Client: My target is a GIY-YIG domain-containing protein from Actinomycetes: MAFTYILECADGSYYVGSTTDLERRVAQHAAGEGAAYTRRRRPVKLAWSMQMDSIAEAYYLEKKLQGWSRAKRRCVVEGRYADLKSNMKE

My starting minibinder is: MEKAEEIELSKEEQREIVKEIIKEAKKLKKRFKKEAVREIDKAEIRKEFKRFYKRFNRLYDKYLKNAPEVQLMFHVALEDVEELLKKILKQ

How does it sit?

Consultant: The helical binder has no reliably predicted position on the target. All structures and binding outcomes here are computational estimates, and none is measured.

Client: What happens to binding with E79→R and L85→M, in the binder's third helix?

Consultant: It likely stays put. There is still no settled placement, so the parent sequence, our best so far, stands.

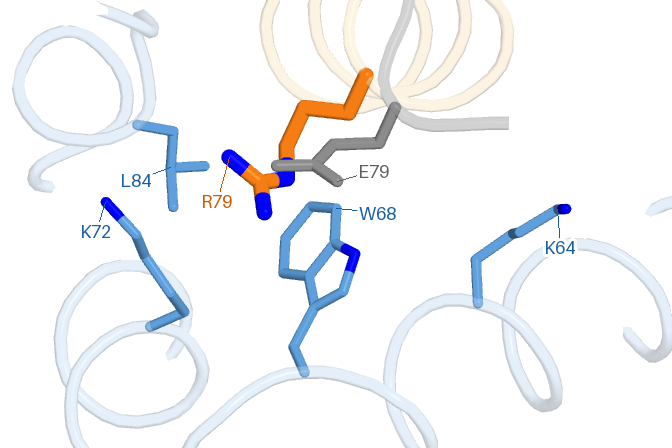
E79→R with target K64, W68, K72 and L84; old side chains are gray, new ones orange and target residues blue. Only one of the repeated predictions is pictured each time, with dashes for its possible hydrogen bonds; some don't hold up in repeat predictions, and the text doesn't count them.

Client: I need something at least as good as the parent sequence. Do A77→M and D80→L, in the same helix, clear that bar?

Consultant: They are predicted to match it, again without a defined interface. Neither is kept.

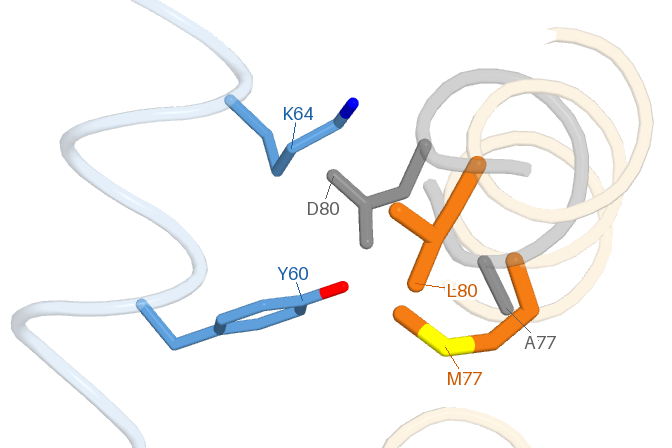
D80→L and A77→M with target Y60 and K64.

Client: Would H75→L and E82→R, also in that helix, loosen its grip?

Consultant: No, the predicted grip tightens, and both carry forward. The binder now settles, with L75 against target Y81, L84, K85 and M88, a largely greasy patch that plausibly suits leucine. R82 meets target M88, though near the like-charged K72. Neither change earns sole credit.

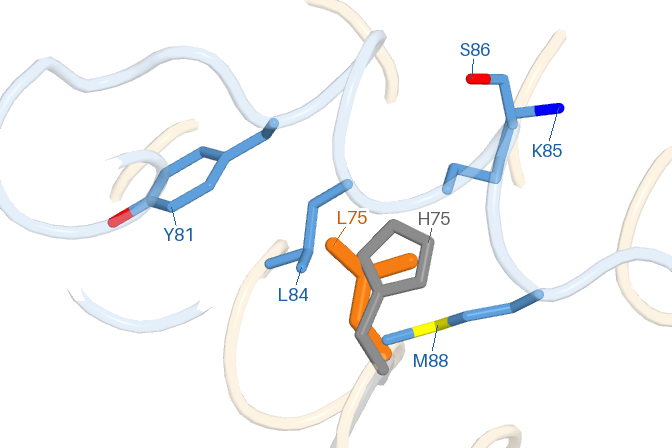
H75→L with target Y81, L84, K85, S86 and M88.

Client: Binder Y60, in the second helix, rests on target K85, while L72, in the third, nestles among target W48, M50, L61, W68, V76 and Y81. What do Y60→Q and L72→I do?

Consultant: Binding likely goes down. Q60 hydrogen-bonds to target K85, but I72 loses target M50, L61 and W68. Isoleucine's earlier branching may fit this pocket poorly.

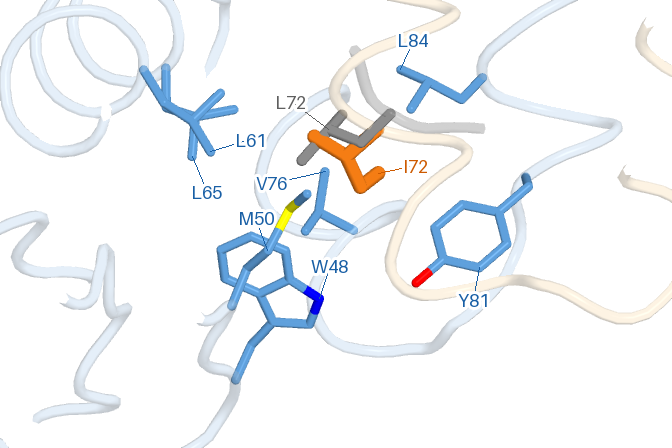
L72→I with target W48, M50, L61, L65, V76, Y81 and L84.

Client: Does L72→F in that pocket, with R82→K beside target M88, keep up with the parent sequence?

Consultant: No, it is predicted to fall far short, with no dependable placement. The ring may be too bulky, although the lysine could contribute.

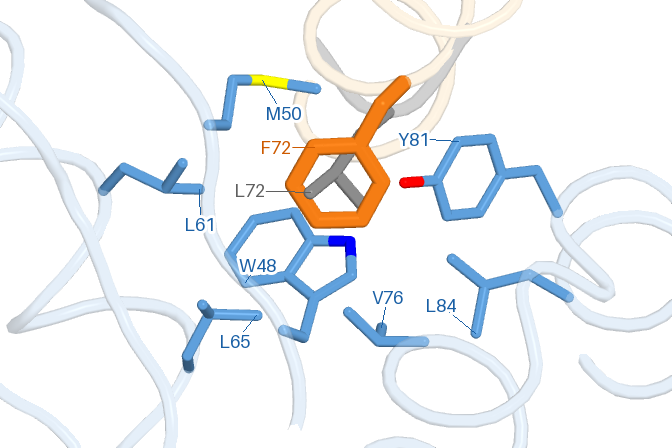
L72→F with target W48, M50, L61, L65, V76, Y81 and L84.

Client: Binder E69 grazes target M50. Would E69→D, with L72→R in the pocket, cost grip?

Consultant: Yes, the modelled grip loosens greatly and the placement dissolves. Burying a charge among hydrophobic residues is the likelier culprit.

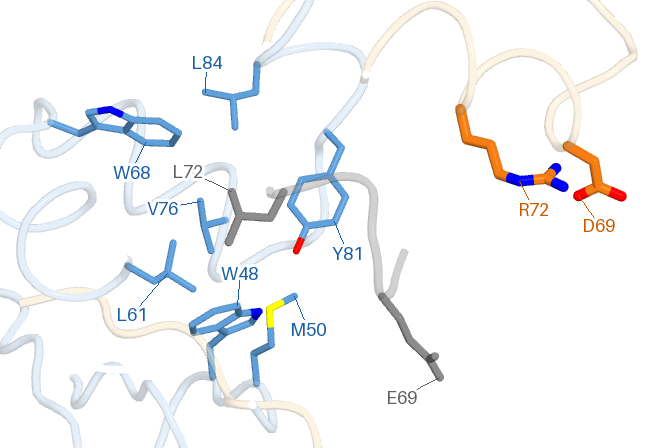
L72→R and E69→D, overlaid on the parent sequence's pose, with target W48, M50, L61, W68, V76, Y81 and L84.

Client: Binder Y53, in the second helix, leans on target K89, and R82 on M88. How does binding respond to Y53→A and R82→E?

Consultant: It likely drops. A53 only brushes target E90, and E82 hardly reaches M88. Lost packing may outweigh any relief from repulsion by target K72.

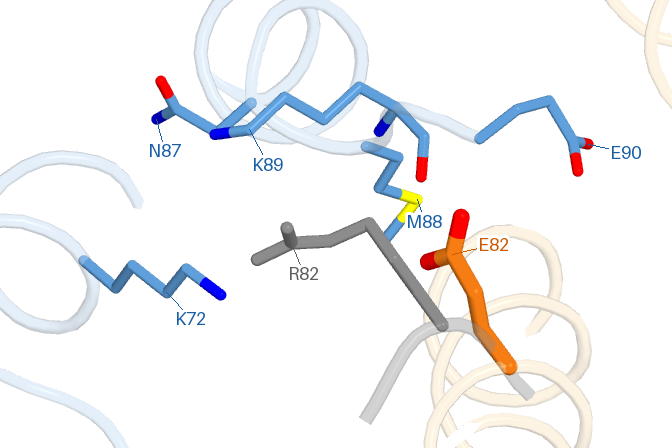
R82→E with target K72, N87, M88, K89 and E90.

Client: Binder E83 skims target W68. Is E83→Y, with Y53→F beside target K89, as good as the parent sequence?

Consultant: Yes, a predicted tie, so neither is kept. Neither new ring holds a lasting contact, suggesting that Y53's contact is dispensable.

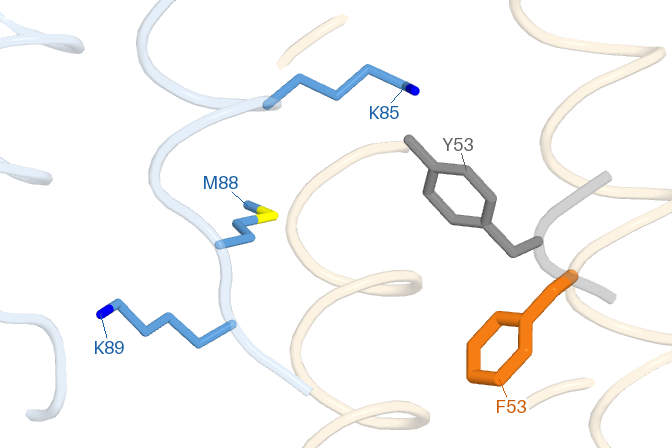
Y53→F with target K85, M88 and K89.

Client: Binder D61 grazes target K85, and L78 lies against target M88. Would D61→E and L78→R weaken the hold?

Consultant: Yes, it is expected to weaken, and the placement becomes uncertain. Arginine may be unwelcome beside methionine and near target K85's positive charge.

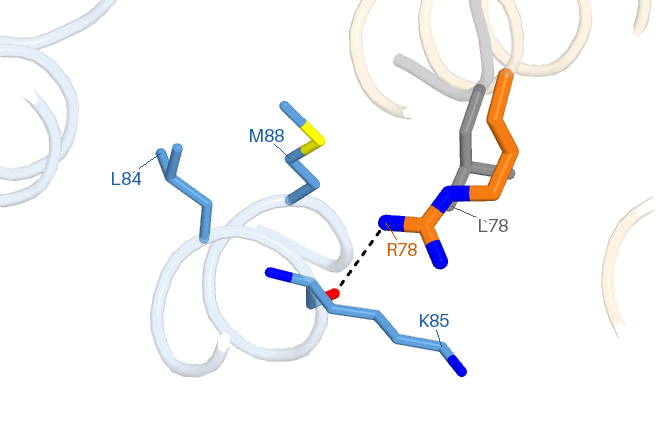
L78→R with target L84, K85 and M88.

Client: Binder F56 brushes target K85, and Q71 sits against target Y81. What follows from F56→A and Q71→Y?

Consultant: Binding likely declines. Y71 still meets target Y81, but A56 holds nothing, and binder F49, Y53 and Y60 lose contacts. The second helix may be lifting away.

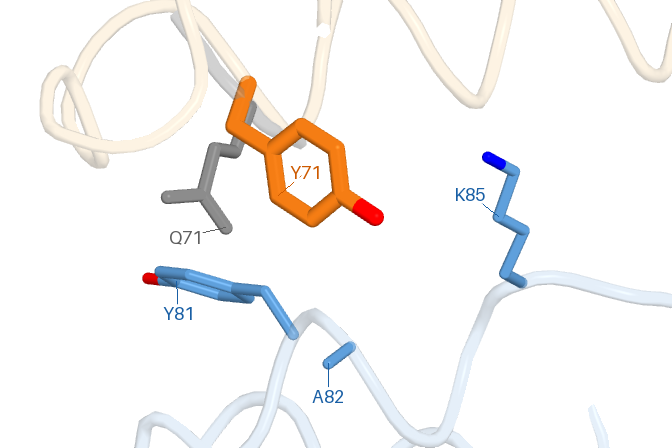
Q71→Y with target Y81, A82 and K85.

Client: Binder N57 hydrogen-bonds to target K85. D80 hydrogen-bonds to target Y60 and forms a salt bridge with K64. Do N57→Q and D80→I meet my bar?

Consultant: No, they miss it widely in the predictions, leaving no trustworthy placement. Isoleucine cannot make aspartate's polar bonds, and glutamine may overreach. The earlier D80→L had no settled interface to disrupt.

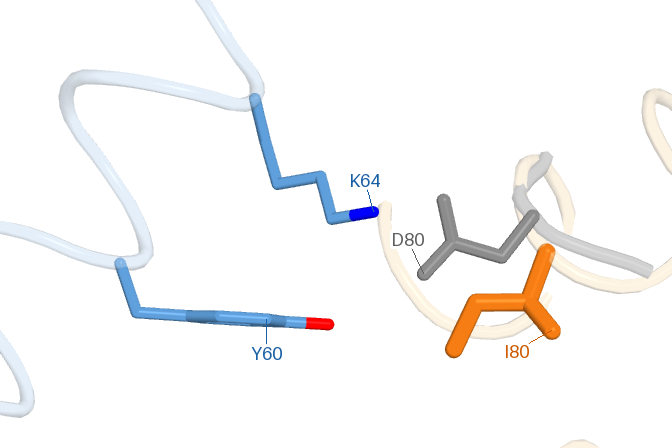
D80→I, overlaid on the parent sequence's pose, with target Y60 and K64.

Client: Would it lose grip with N57→W at target K85 and L75→Y in the Y81 patch?

Consultant: Yes, the computed grip slackens. W57 spreads over target K85, M88 and K89 without the hydrogen bond. Y75 keeps leucine's partners, but binder Q71 loses target Y81. The larger rings may crowd the fit.

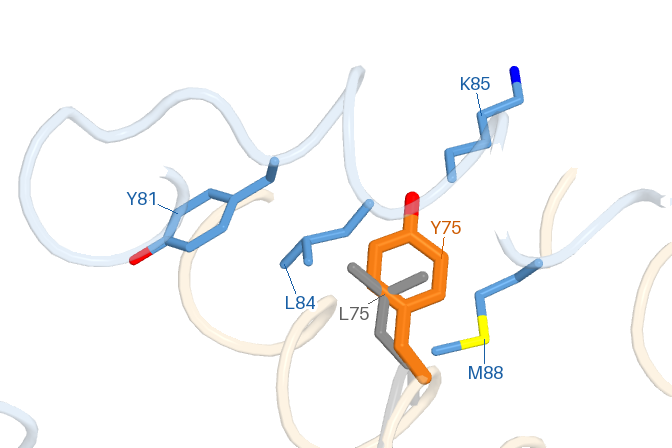
L75→Y with target Y81, L84, K85 and M88.

Client: Binder E79 touches target W68 and M88 and forms a salt bridge with K72. What about E79→D, with R82→H next to M88?

Consultant: Binding likely holds level, so the parent sequence stays. D79 adds a hydrogen bond to target W68, and H82 one to target K89's backbone. Packing lost by binder M73, L75 and D80 may offset them.

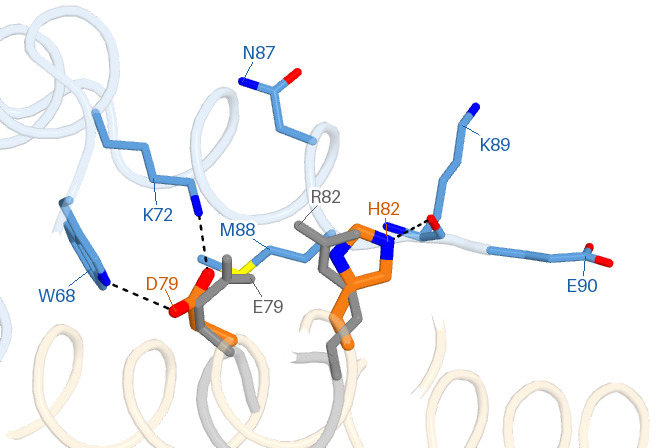
R82→H and E79→D with target W68, K72, N87, M88, K89 and E90.

Client: Does E79→D measure up when paired with K90→A, at a loop residue with no stable target contact?

Consultant: It is predicted to draw level, and is not adopted. D79 again bonds to target W68, with its salt bridge moving to K64. A90 stays free.

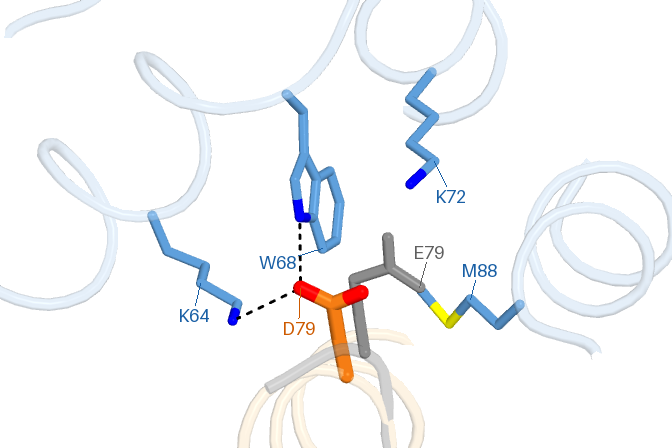
E79→D with target K64, W68, K72 and M88.

Client: Binder M73 presses against target M52, Y60 and L61. Would M73→A with E79→D loosen the grip?

Consultant: No, the predicted grip tightens greatly, and this becomes the parent sequence. A73 makes no lasting contact, and D79 bonds to target W68 without a salt bridge. In the first helix, V18 and K19 gain packing against target M50 and D53, respectively. Since E79→D made little difference in its other pairings, removing methionine's bulk may let that helix settle closer, though M73→A is never seen alone.

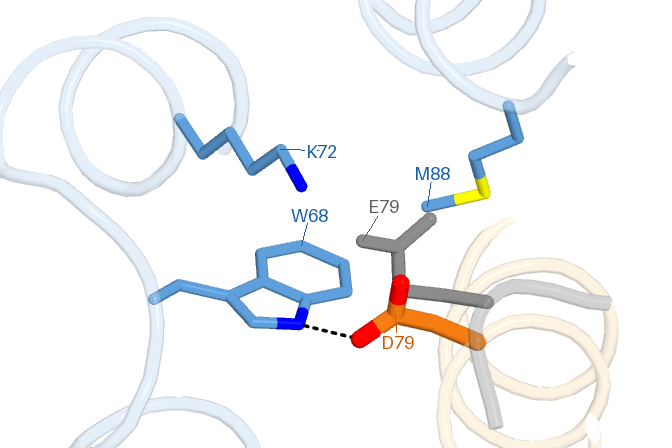
E79→D with target W68, K72 and M88.

Client: Binder K19 touches target E57 and forms a salt bridge with D53, while F74 has no steady partner. What happens with K19→R and F74→L?

Consultant: Binding likely goes up, and both carry forward. R19 keeps the salt bridge and E57 contact, L74 stays off the target, and binder E16 no longer sits close to the like-charged D53. Arginine may suit this acidic patch, but the credit cannot be divided.

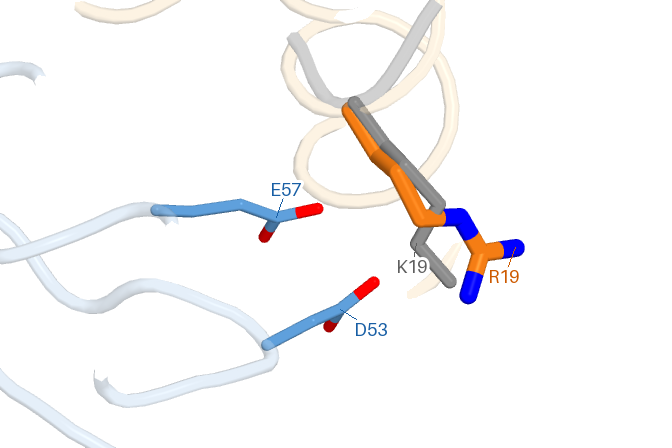
K19→R with target D53 and E57.

Client: Binder E16 grazes target D53, and L78 touches target M88. Do E16→A and L78→V clear the bar?

Consultant: Yes, with a predicted tie, so the parent sequence stands. A16 still grazes D53, and V78 lets go of M88, suggesting that contact is optional.

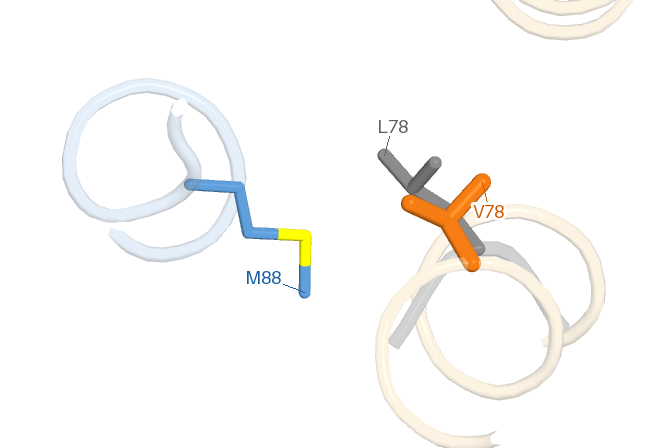
L78→V with target M88.

Client: Which design is best overall?

Consultant: The one carrying K19→R, M73→A, F74→L, H75→L, E79→D and E82→R. It has a confidently modelled interface and is predicted to bind far better than the start: MEKAEEIELSKEEQREIVREIIKEAKKLKKRFKKEAVREIDKAEIRKEFKRFYKRFNRLYDKYLKNAPEVQLALLVALDDVRELLKKILKQ

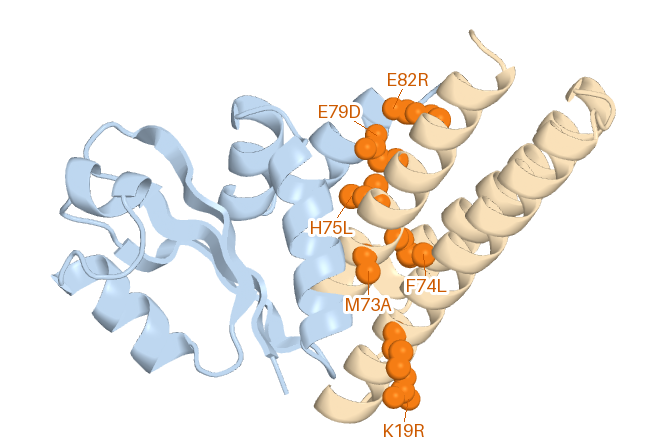
The final complex, with the target pale blue, the binder pale orange and changed side chains as orange spheres.

Client: What does this target want from a binder?

Consultant: The predictions favor a hydrophobic third-helix core: L72 in the pocket of target W48, W68, V76 and Y81, L75 against target Y81, L84 and M88, and binder V76 against target Y60 and L61. Around it, they favor short acids, with D79 bonding to target W68 and D80 to target Y60 and K64. Binder N57 bonds to target K85, R82 reaches M88, and R15 and R19 pair with target D53. A small residue at binder position 73 appears helpful.

Judging from paired changes, they disfavor isoleucine, phenylalanine or arginine at binder position 72, arginine at 78, large rings at 57 and 75, and giving up the acid at 80.